Target, the 3-hydroxyacyl-[acyl-carrier-protein] dehydratase FabZ from Planctomycetota: MKSLTQEQIKEQIPHRDPFLWLDEVVEMNETSIHAKKLITDDLDVFRGHYPNFPILPGVLQCEAAFQAGAVLIAQILETGTGEVPVVTRLNNVQFRKMVRPGDTLDIEVELTEQLSNAFFLKGKVSVSGKVTVRLEFACSAANPSA

Starting design, a 77-residue minibinder: EKRYYEFGDFYFAVERFDEGDDYLYKVYYRRKDSEDLPGFSMVMPKKELDWDDAVVEAELFIDYIDAKGIKFDKVDQ

The predicted pose of the binder on its target:
């Protein structure tokens, strides 16, 4: 098991503020990752969603899971190929609880199967031990126009 | 109860179920030129959020995922 700081996450995936949805990796191994993100009240999205009742849009919780999955897959991909994981499919999305400023996301993603360049994952996002989102998604390793 | 919407290149429907202190919303959507009908669900507390909030969440989800080119398919289980 190993952990990553946010600076080490940035070495693994291209995402940057304001679209970096991981603060740290608490632990990961070859098939699973547990990352965290503090949802602060100064995120731009809260200006419109909703002005007097801030709630994190559910789809951004999915994005956090996608980025955690990308970090996990990056450990598997061969360095120097230029390949990055790209989300290609999303299934069985269930938003179970709203996320508000002050909440810390616990993002847990597990690689369930790999077939060549295709990766199949399931994700769970929780706040204070209660599930907020469950999802399943697939990624493909691809070279971005290089 | 089920309500239907047309927005740009999409059709979507929102179906609501009573779940005690919460509503469960099931959302089904497709592009107008497609017969794929992917979906997702949302639990919302009755006292804080209503039908209009569910529609906004559905629109945000659909726009975001479509903009990323992510396809919704059958579960691979």
């Amino acid at each position: 098991m190993k952990s990553l700081t946010q600076e080490q996450i940035k070495e693994q995936i291209p995402h940057r503020d304001p679209f970096l949805w991981l603060d740290e990796v608490v632990e990961m191994n070859e098939t699973s990752i547990h990352a965290k993100k503090l949802i602060t009240d100064d995120l731009d999205v809260f200006r419109g969603h909703y002005p007097n009742f801030p709630i994190l849009p559910g789809v951004l919780q999915c994005e956090a899971a996608f980025q955690a999955g990308a970090v996990l897959i990056a450990q598997i991909l061969e360095t120097g190929t230029g390949e990055v994981p790209v989300v290609t499919r999303l299934n069985n999305v269930q938003f179970r609880k709203m996320v508000r400023p002050g909440d810390t996301l616990d993002i847990e993603v597990e690689l369930t199967e790999q077939l060549s360049n295709a990766f199949f994952l399931k994700g769970k996002v929780s706040v204070s031990g209660k599930v907020t989102v469950r999802l399943e998604f697939a990624c493909s390793a691809a070279n971005p126009s290089a | 109860e089920k309500r239907y919407y047309e927005f740009g290149d999409f059709y979507f429907a929102v179906e609501r179920f009573d779940e005690g202190d919460d509503y469960l919303y099931k959302v089904y959507y497709r592009r107008k030129d497609s017969e794929d009908l992917p979906g997702f669900s949302m639990v919302m507390p009755k006292k804080e959020l209503d039908w209009d909030d569910a529609v906004v969440e559905a629109e945000l989800f659909i726009d975001y995922i479509d903009a990323k080119g992510i396809k919704f398919d059958k579960v691979d289980q």

The binder meets the site in three main places. Its fourth strand pairs with the target backbone at V93 and F95. Its helix covers a hydrophobic patch formed by target V59, L90, V93 and F95, between target H49 and E63. Its C-terminal loop follows the target strand from T88 to N91.

All structures and binding changes here are computed predictions, not experimental observations. Each mutant is made from the template, meaning the best design so far.

## Mutant 1

F40I changes a strand residue resting on target V93 and F95. In the helix, V56L alters a contact with target Y50, and E57I replaces a glutamate hydrogen-bonded to target H49 and the G58 backbone. In predicted binding, these edits make the binder far inferior to the template. No reliable pose emerges. Isoleucine cannot make the glutamate's hydrogen bonds, which may contribute.

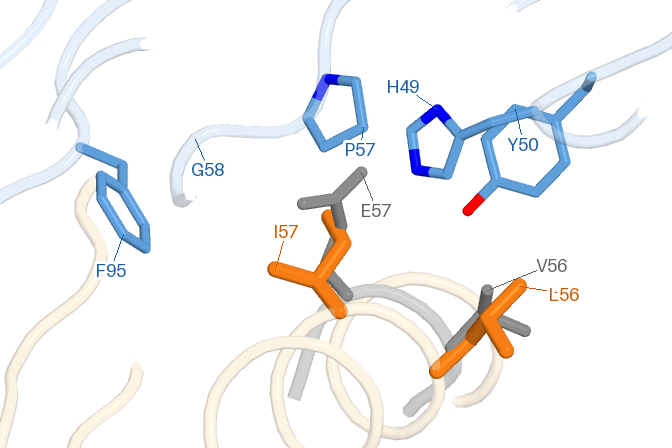
Binder edits E57I and V56L near target H49, Y50 and G58, with old side chains gray, new ones orange and target residues blue. Throughout, dashed lines are the polar contacts of just the one model drawn; only those that persist from model to model count as bonds in the text.

## Mutant 2

S41G falls where the binder backbone pairs with target V93 and F95, and Y64I replaces a helix ring touching target V59, L60 and E63. D76Y and Q77Y change tail residues without lasting contacts. This mutant is predicted to perform worse than the template. Its placement is uncertain. Glycine may loosen the strand, and isoleucine may cover less surface than the ring.

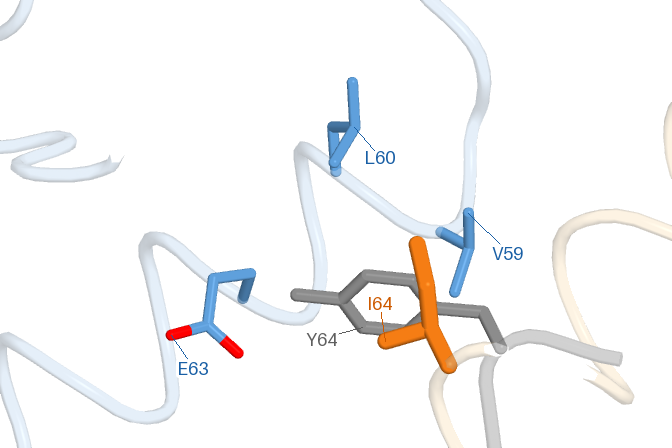
Binder edit Y64I beside target V59, L60 and E63.

## Mutant 3

Here F72M is examined, at a loop position lying against target L90. Predicted binding is enhanced, and this mutant becomes the template. Methionine touches the same leucine, so the contacts do not explain the gain, though a flexible chain may fit there more easily than a ring.

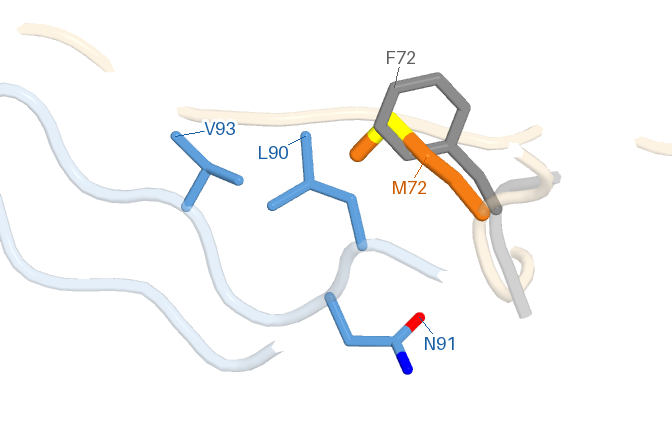
Binder edit F72M with target L90, N91 and V93.

## Mutant 4

M42S and F61Y change residues touching target F95, the latter also the rest of the hydrophobic patch. M72L alters the contact with target L90, and D73E lengthens an aspartate bonded to target R89 and N91. In modelled binding, the edits leave the binder on par with the template, which is retained.

Binder S42 and Y61 keep their partners, while L72 and E73 largely disengage. Binder E57 loses its bond to target H49, but binder D53 gains one to target Y50, so gains may offset losses.

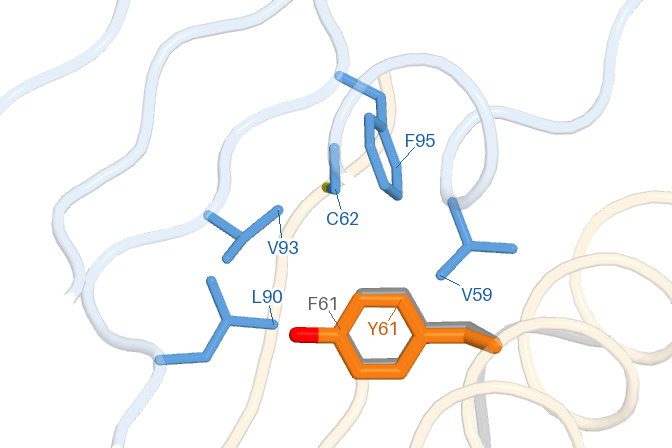
Binder edit F61Y among target V59, L90, V93 and F95.

## Mutant 5

K26D reverses a charge on the binder's third strand, at a position with no regular target contact. The mutant is predicted to perform about as well as the template and is not kept. The aspartate also finds no partner, which probably explains the indifference.

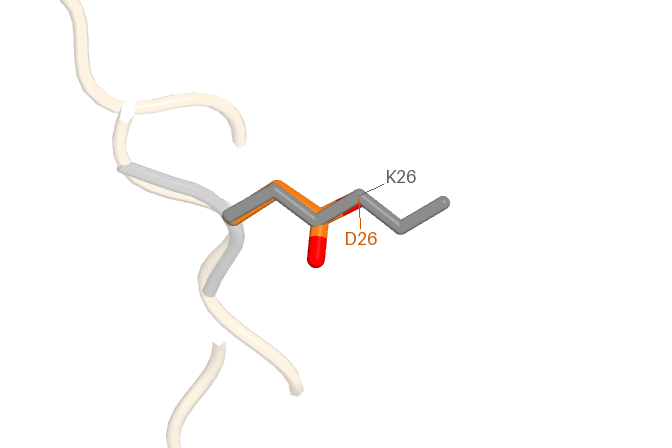
Binder edit K26D, with no target residue close enough to draw.

## Mutant 6

E48K reverses a loop charge paired with target R100, and L49M alters a contact with target F53, I55 and M98. E57H replaces the partner of target H49 and G58, while F61W enlarges the ring on the hydrophobic patch. Predicted binding is greatly diminished, and the complex cannot be modelled with confidence. Repulsion from target R100 and crowding by tryptophan are both plausible causes.

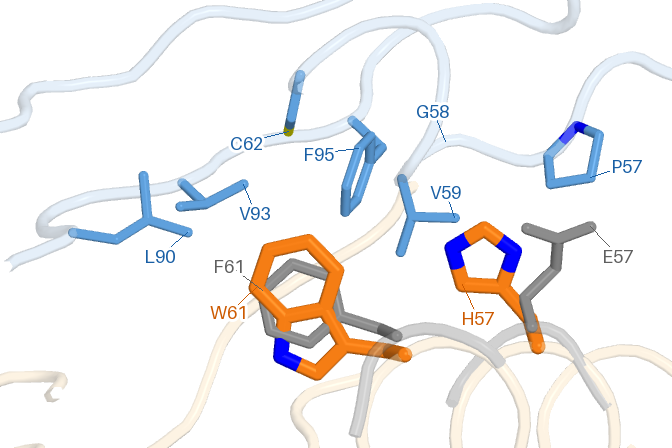
Binder edits F61W and E57H near target G58, V59, L90 and F95.

## Mutant 7

Y64F removes the hydroxyl from a ring hydrogen-bonded to target E63, and I65V shortens a side chain touching target V59 and L90. K26D, off the interface, accompanies them. The edits leave expected binding level with the template's and are not adopted. Binder F64 loses the hydrogen bond but reaches target C62 and F66, while V65 only grazes target L90. These shifts may cancel.

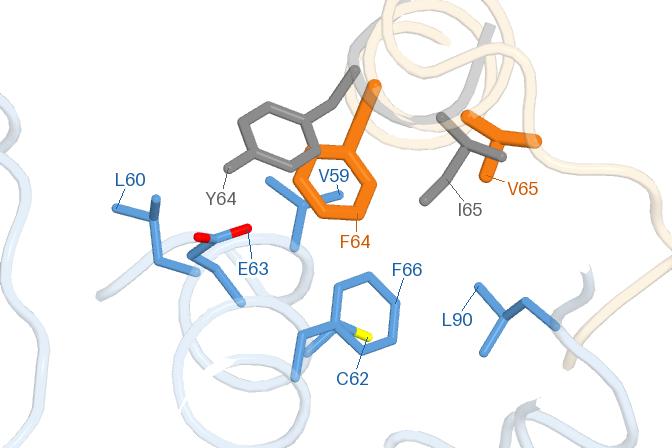
Binder edits Y64F and I65V with target V59, C62, E63, F66 and L90.

## Mutant 8

E57V removes the carboxylate facing target H49 and G58, and I65W adds bulk against target V59 and L90. K71Q changes a loop residue whose backbone pairs with target T88 and L90. This mutant is computed to perform far worse than the template. It has no dependable pose, but lost hydrogen bonds and an oversized ring could each unseat the helix.

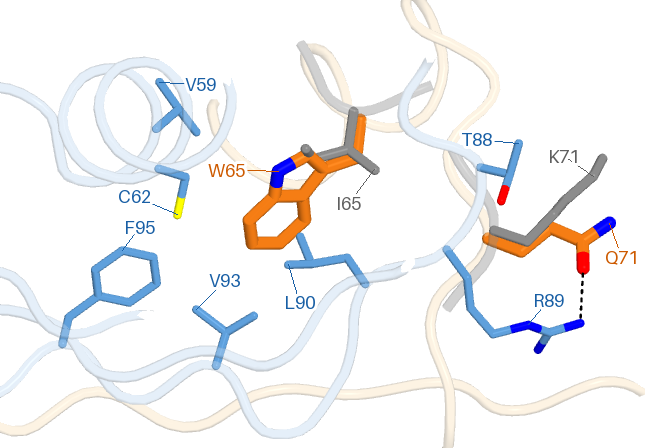
Binder edits I65W and K71Q near target V59, T88, R89 and L90.

## Mutant 9

S41W and K71I alter both stretches of backbone pairing, opposite target V93 and F95 and target T88 and L90 respectively. Y64H puts a more polar ring against target V59, L60 and E63. Modelled binding falls sharply. With no trustworthy pose the cause is unclear, although tryptophan might obstruct strand pairing.

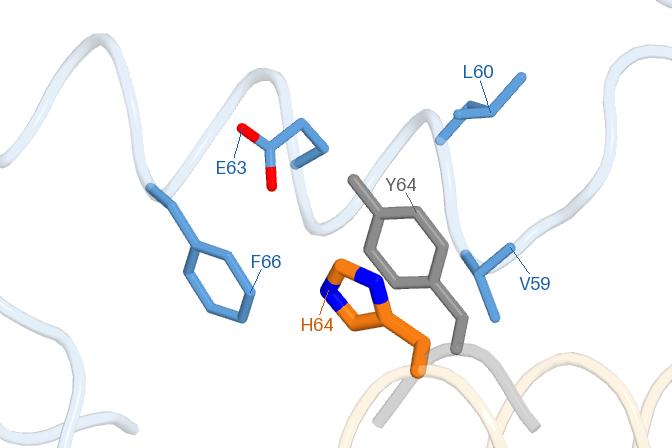
Binder edit Y64H beside target V59, L60, E63 and F66.

## Mutant 10

V43T changes a strand residue touching target R96. L60F enlarges a helix residue on target H49 and P57, F61W enlarges its neighbour on the hydrophobic patch, and M72F restores the ring beside target L90. In predicted binding, the result is far inferior to the template.

Binder F60 and W61 reach additional target residues, yet binder T43, M44 and I65 lose their packing against target R96, M98 and L90 respectively. The bigger rings may prop the interface apart, and undoing F72M probably adds to the cost.

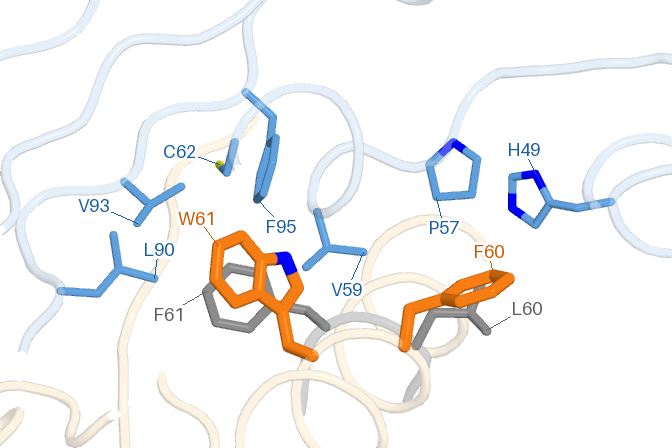
Binder edits F61W and L60F among target H49, P57, V59, C62 and F95.

## Mutant 11

M42L and P45F change strand residues that rest on target F95 and brush target M98 respectively. E57L makes the partner of target H49 and G58 nonpolar. The mutant is predicted to perform much worse than the template. Binder L42 keeps its contact, but L57 makes no hydrogen bonds, and binder F40 and M44 lose their packing, suggesting a disturbance along the strand as well.

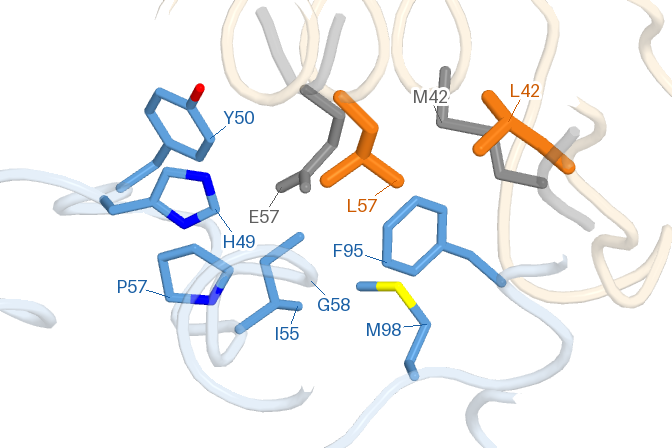
Binder edits E57L and M42L with target H49, G58, F95 and M98.

## Mutant 12

Here E57V is examined alone, removing the side chain that bonds to target H49 and the G58 backbone. Predicted binding is diminished. Valine merely brushes target F95, while binder E48 and L49 let go of target F53 and binder F40 leaves target V93. The glutamate appears to anchor the helix at a polar spot and so help position the surrounding contacts.

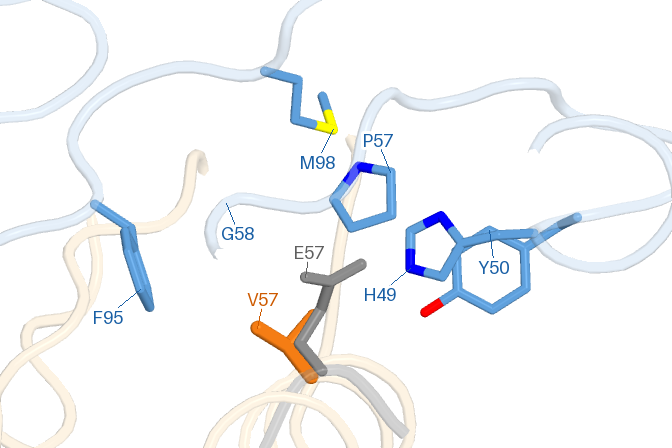
Binder edit E57V near target H49, Y50, G58 and F95.

## Mutant 13

M44V shortens a strand residue touching target M98, Y64N removes the ring on target V59, L60 and E63, and K71T falls opposite target T88 and L90. In computed binding, these edits make the binder inferior to the template. Binder T71 preserves the backbone bonds, but N64 retains only target V59 and V44 hardly reaches target M98. Reduced hydrophobic coverage is a likely cause.

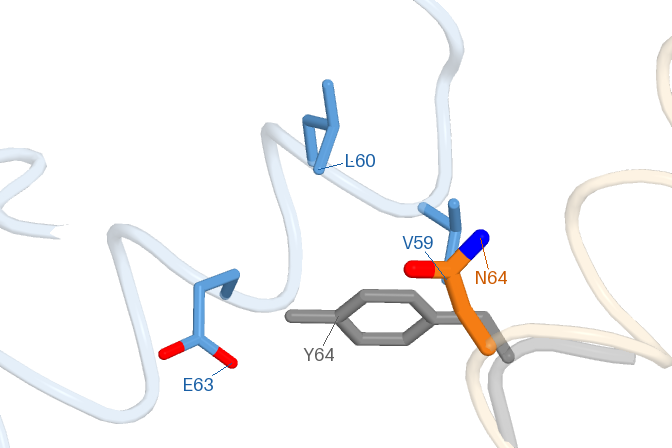
Binder edit Y64N beside target V59, L60 and E63.

## Mutant 14

Y11L replaces a ring on the binder's second strand that has no lasting target contact. The mutant is expected to perform on par with the template and is not kept. Leucine likewise stays off the target, so the interface presumably feels little change.

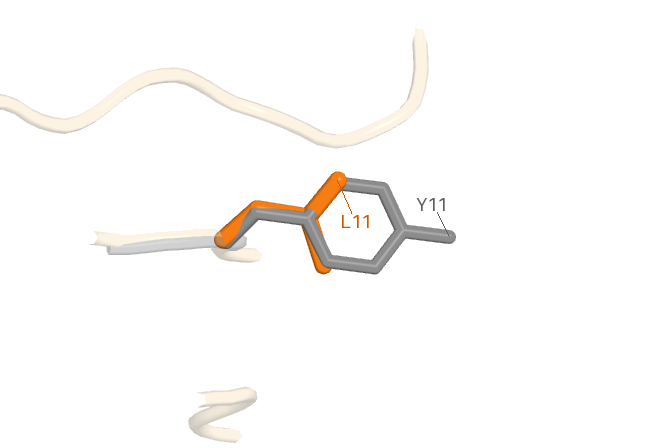
Binder edit Y11L, with no target residue in drawing range.

## Mutant 15

P38V in the fourth strand and D50N in a loop change residues without steady target partners. Y64F again removes the hydroxyl from the ring on target V59, L60 and E63. Predicted binding is enhanced, and all three edits enter the template.

Binder F64 now lies on target V59 and F66, although some contacts disappear, including the salt bridge from binder E48 to target R100. Phenylalanine may suit this nonpolar surface, but mutant 7 carries it without a gain, so no single edit can be credited.

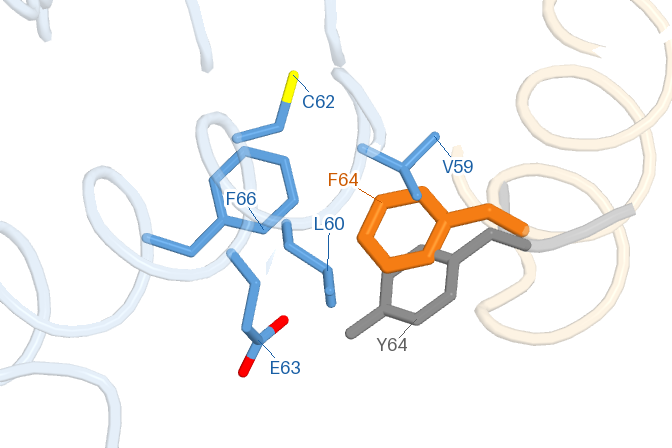
Binder edit Y64F with target V59, E63 and F66.

## Mutant 16

Y11L is made on the updated template, where the tyrosine still lies outside the interface. In predicted binding, it leaves the binder on par with the template and is again set aside. Leucine gains no contact, consistent with a position that matters little to recognition.

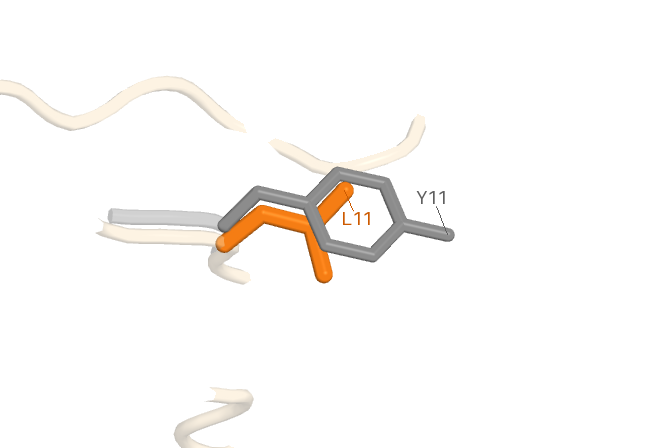
Binder edit Y11L, with no target residue near enough to show.

## Mutant 17

S41T and M42L alter the strand alongside target V93 and F95. K68N removes the helix charge paired with target E63, and D73V removes the loop carboxylate engaging target R89 and N91. The mutant is modelled as performing far worse than the template. Both salt bridges vanish and binder T41 loses its backbone pairing, while L42 stays on target F95. Weakening all three parts of the interface probably explains the drop.

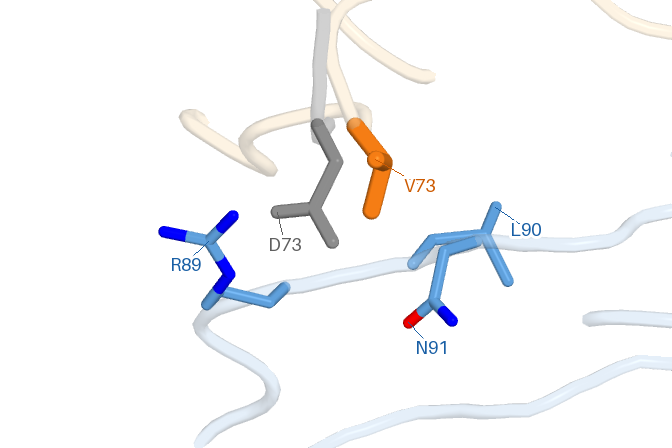
Binder edit D73V beside target R89, L90 and N91.

## Mutant 18

D18P and Y29F in the binder's sheet and D63S in its helix change residues with no stable target contact. I65V trims a side chain touching target L90. Predicted binding improves, and all four edits are carried forward.

Binder V65 only skims target L90, while binder F64 adds target C62 and binder E48 regains target R100. Binder E57 now bonds to target H49 and Y50, having released G58. The helix may settle differently, but the contacts do not reveal which edit is responsible.

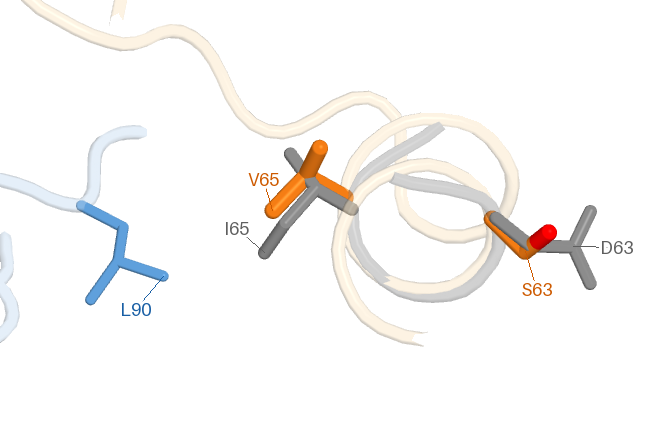
Binder edits I65V and D63S with target L90.

## Mutant 19

M44E puts a charge against target M98, and E57K reverses the charge facing target H49 and Y50. I70H changes a loop residue nestled among target F66, V87, R89 and L90, and K71R changes its backbone-paired neighbour. In expected binding, the edits make the binder far inferior to the template.

Binder R71 keeps its backbone bonds, but K57 makes no hydrogen bonds, E44 scarcely meets target M98, and H70 loses target R89. Losing the glutamate anchor while making two hydrophobic contacts polar is a plausible explanation.

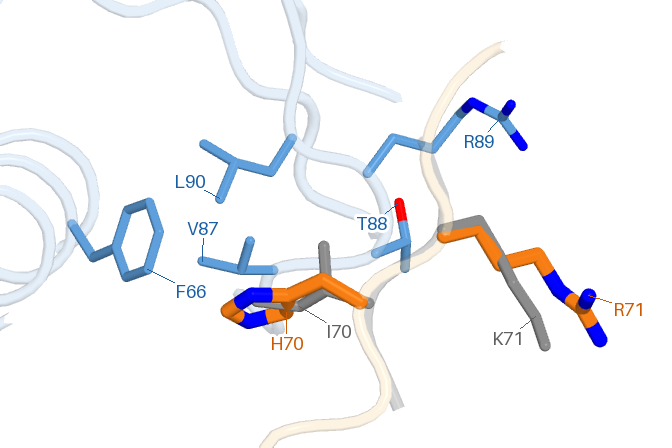
Binder edits I70H and K71R among target F66, V87, T88, R89 and L90.

## The resulting design

The best design is mutant 18, which is predicted to bind far better than the start. It carries D18P, Y29F, P38V, D50N, D63S, Y64F, I65V and F72M.

Its sequence: EKRYYEFGDFYFAVERFPEGDDYLYKVYFRRKDSEDLVGFSMVMPKKELNWDDAVVEAELFISFVDAKGIKMDKVDQ

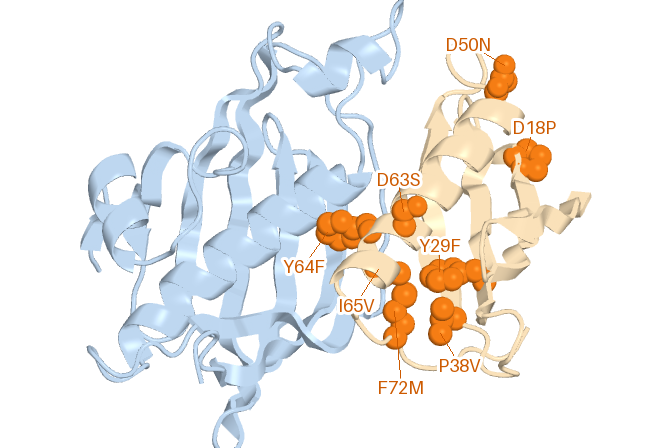
The whole final complex, with the target pale blue, the binder pale orange and side chains that differ from the start as orange spheres.

## What the target wants

The predictions favor a binder that pairs backbones in two places: binder S41 and V43 with the target's V93 to F95 stretch, and binder K71 with target T88 and L90. Hydrophobic side chains support this pairing, with binder F40, M42 and F61 around target F95, binder M44 and L49 on target M98, and binder F64 and I70 on target F66. Methionine is favored over phenylalanine at binder position 72, the only gain traced to a single edit. Phenylalanine or tyrosine appears to fit at binder positions 61 and 64.

Among polar residues, the clearest preference is for glutamate at binder position 57, near target H49. Every mutant replacing it is predicted to bind less well, though none of its individual hydrogen bonds seems indispensable. The best design also matches binder E48, K68 and D73 to the opposite charges of target R100, E63 and R89.

Beyond keeping binder E57, the predictions favor avoiding tryptophan at binder positions 61 and 65, smaller or more polar residues at 64, and replacements of S41 or M44. These last cautions are less certain, because each comes from mutants with several edits.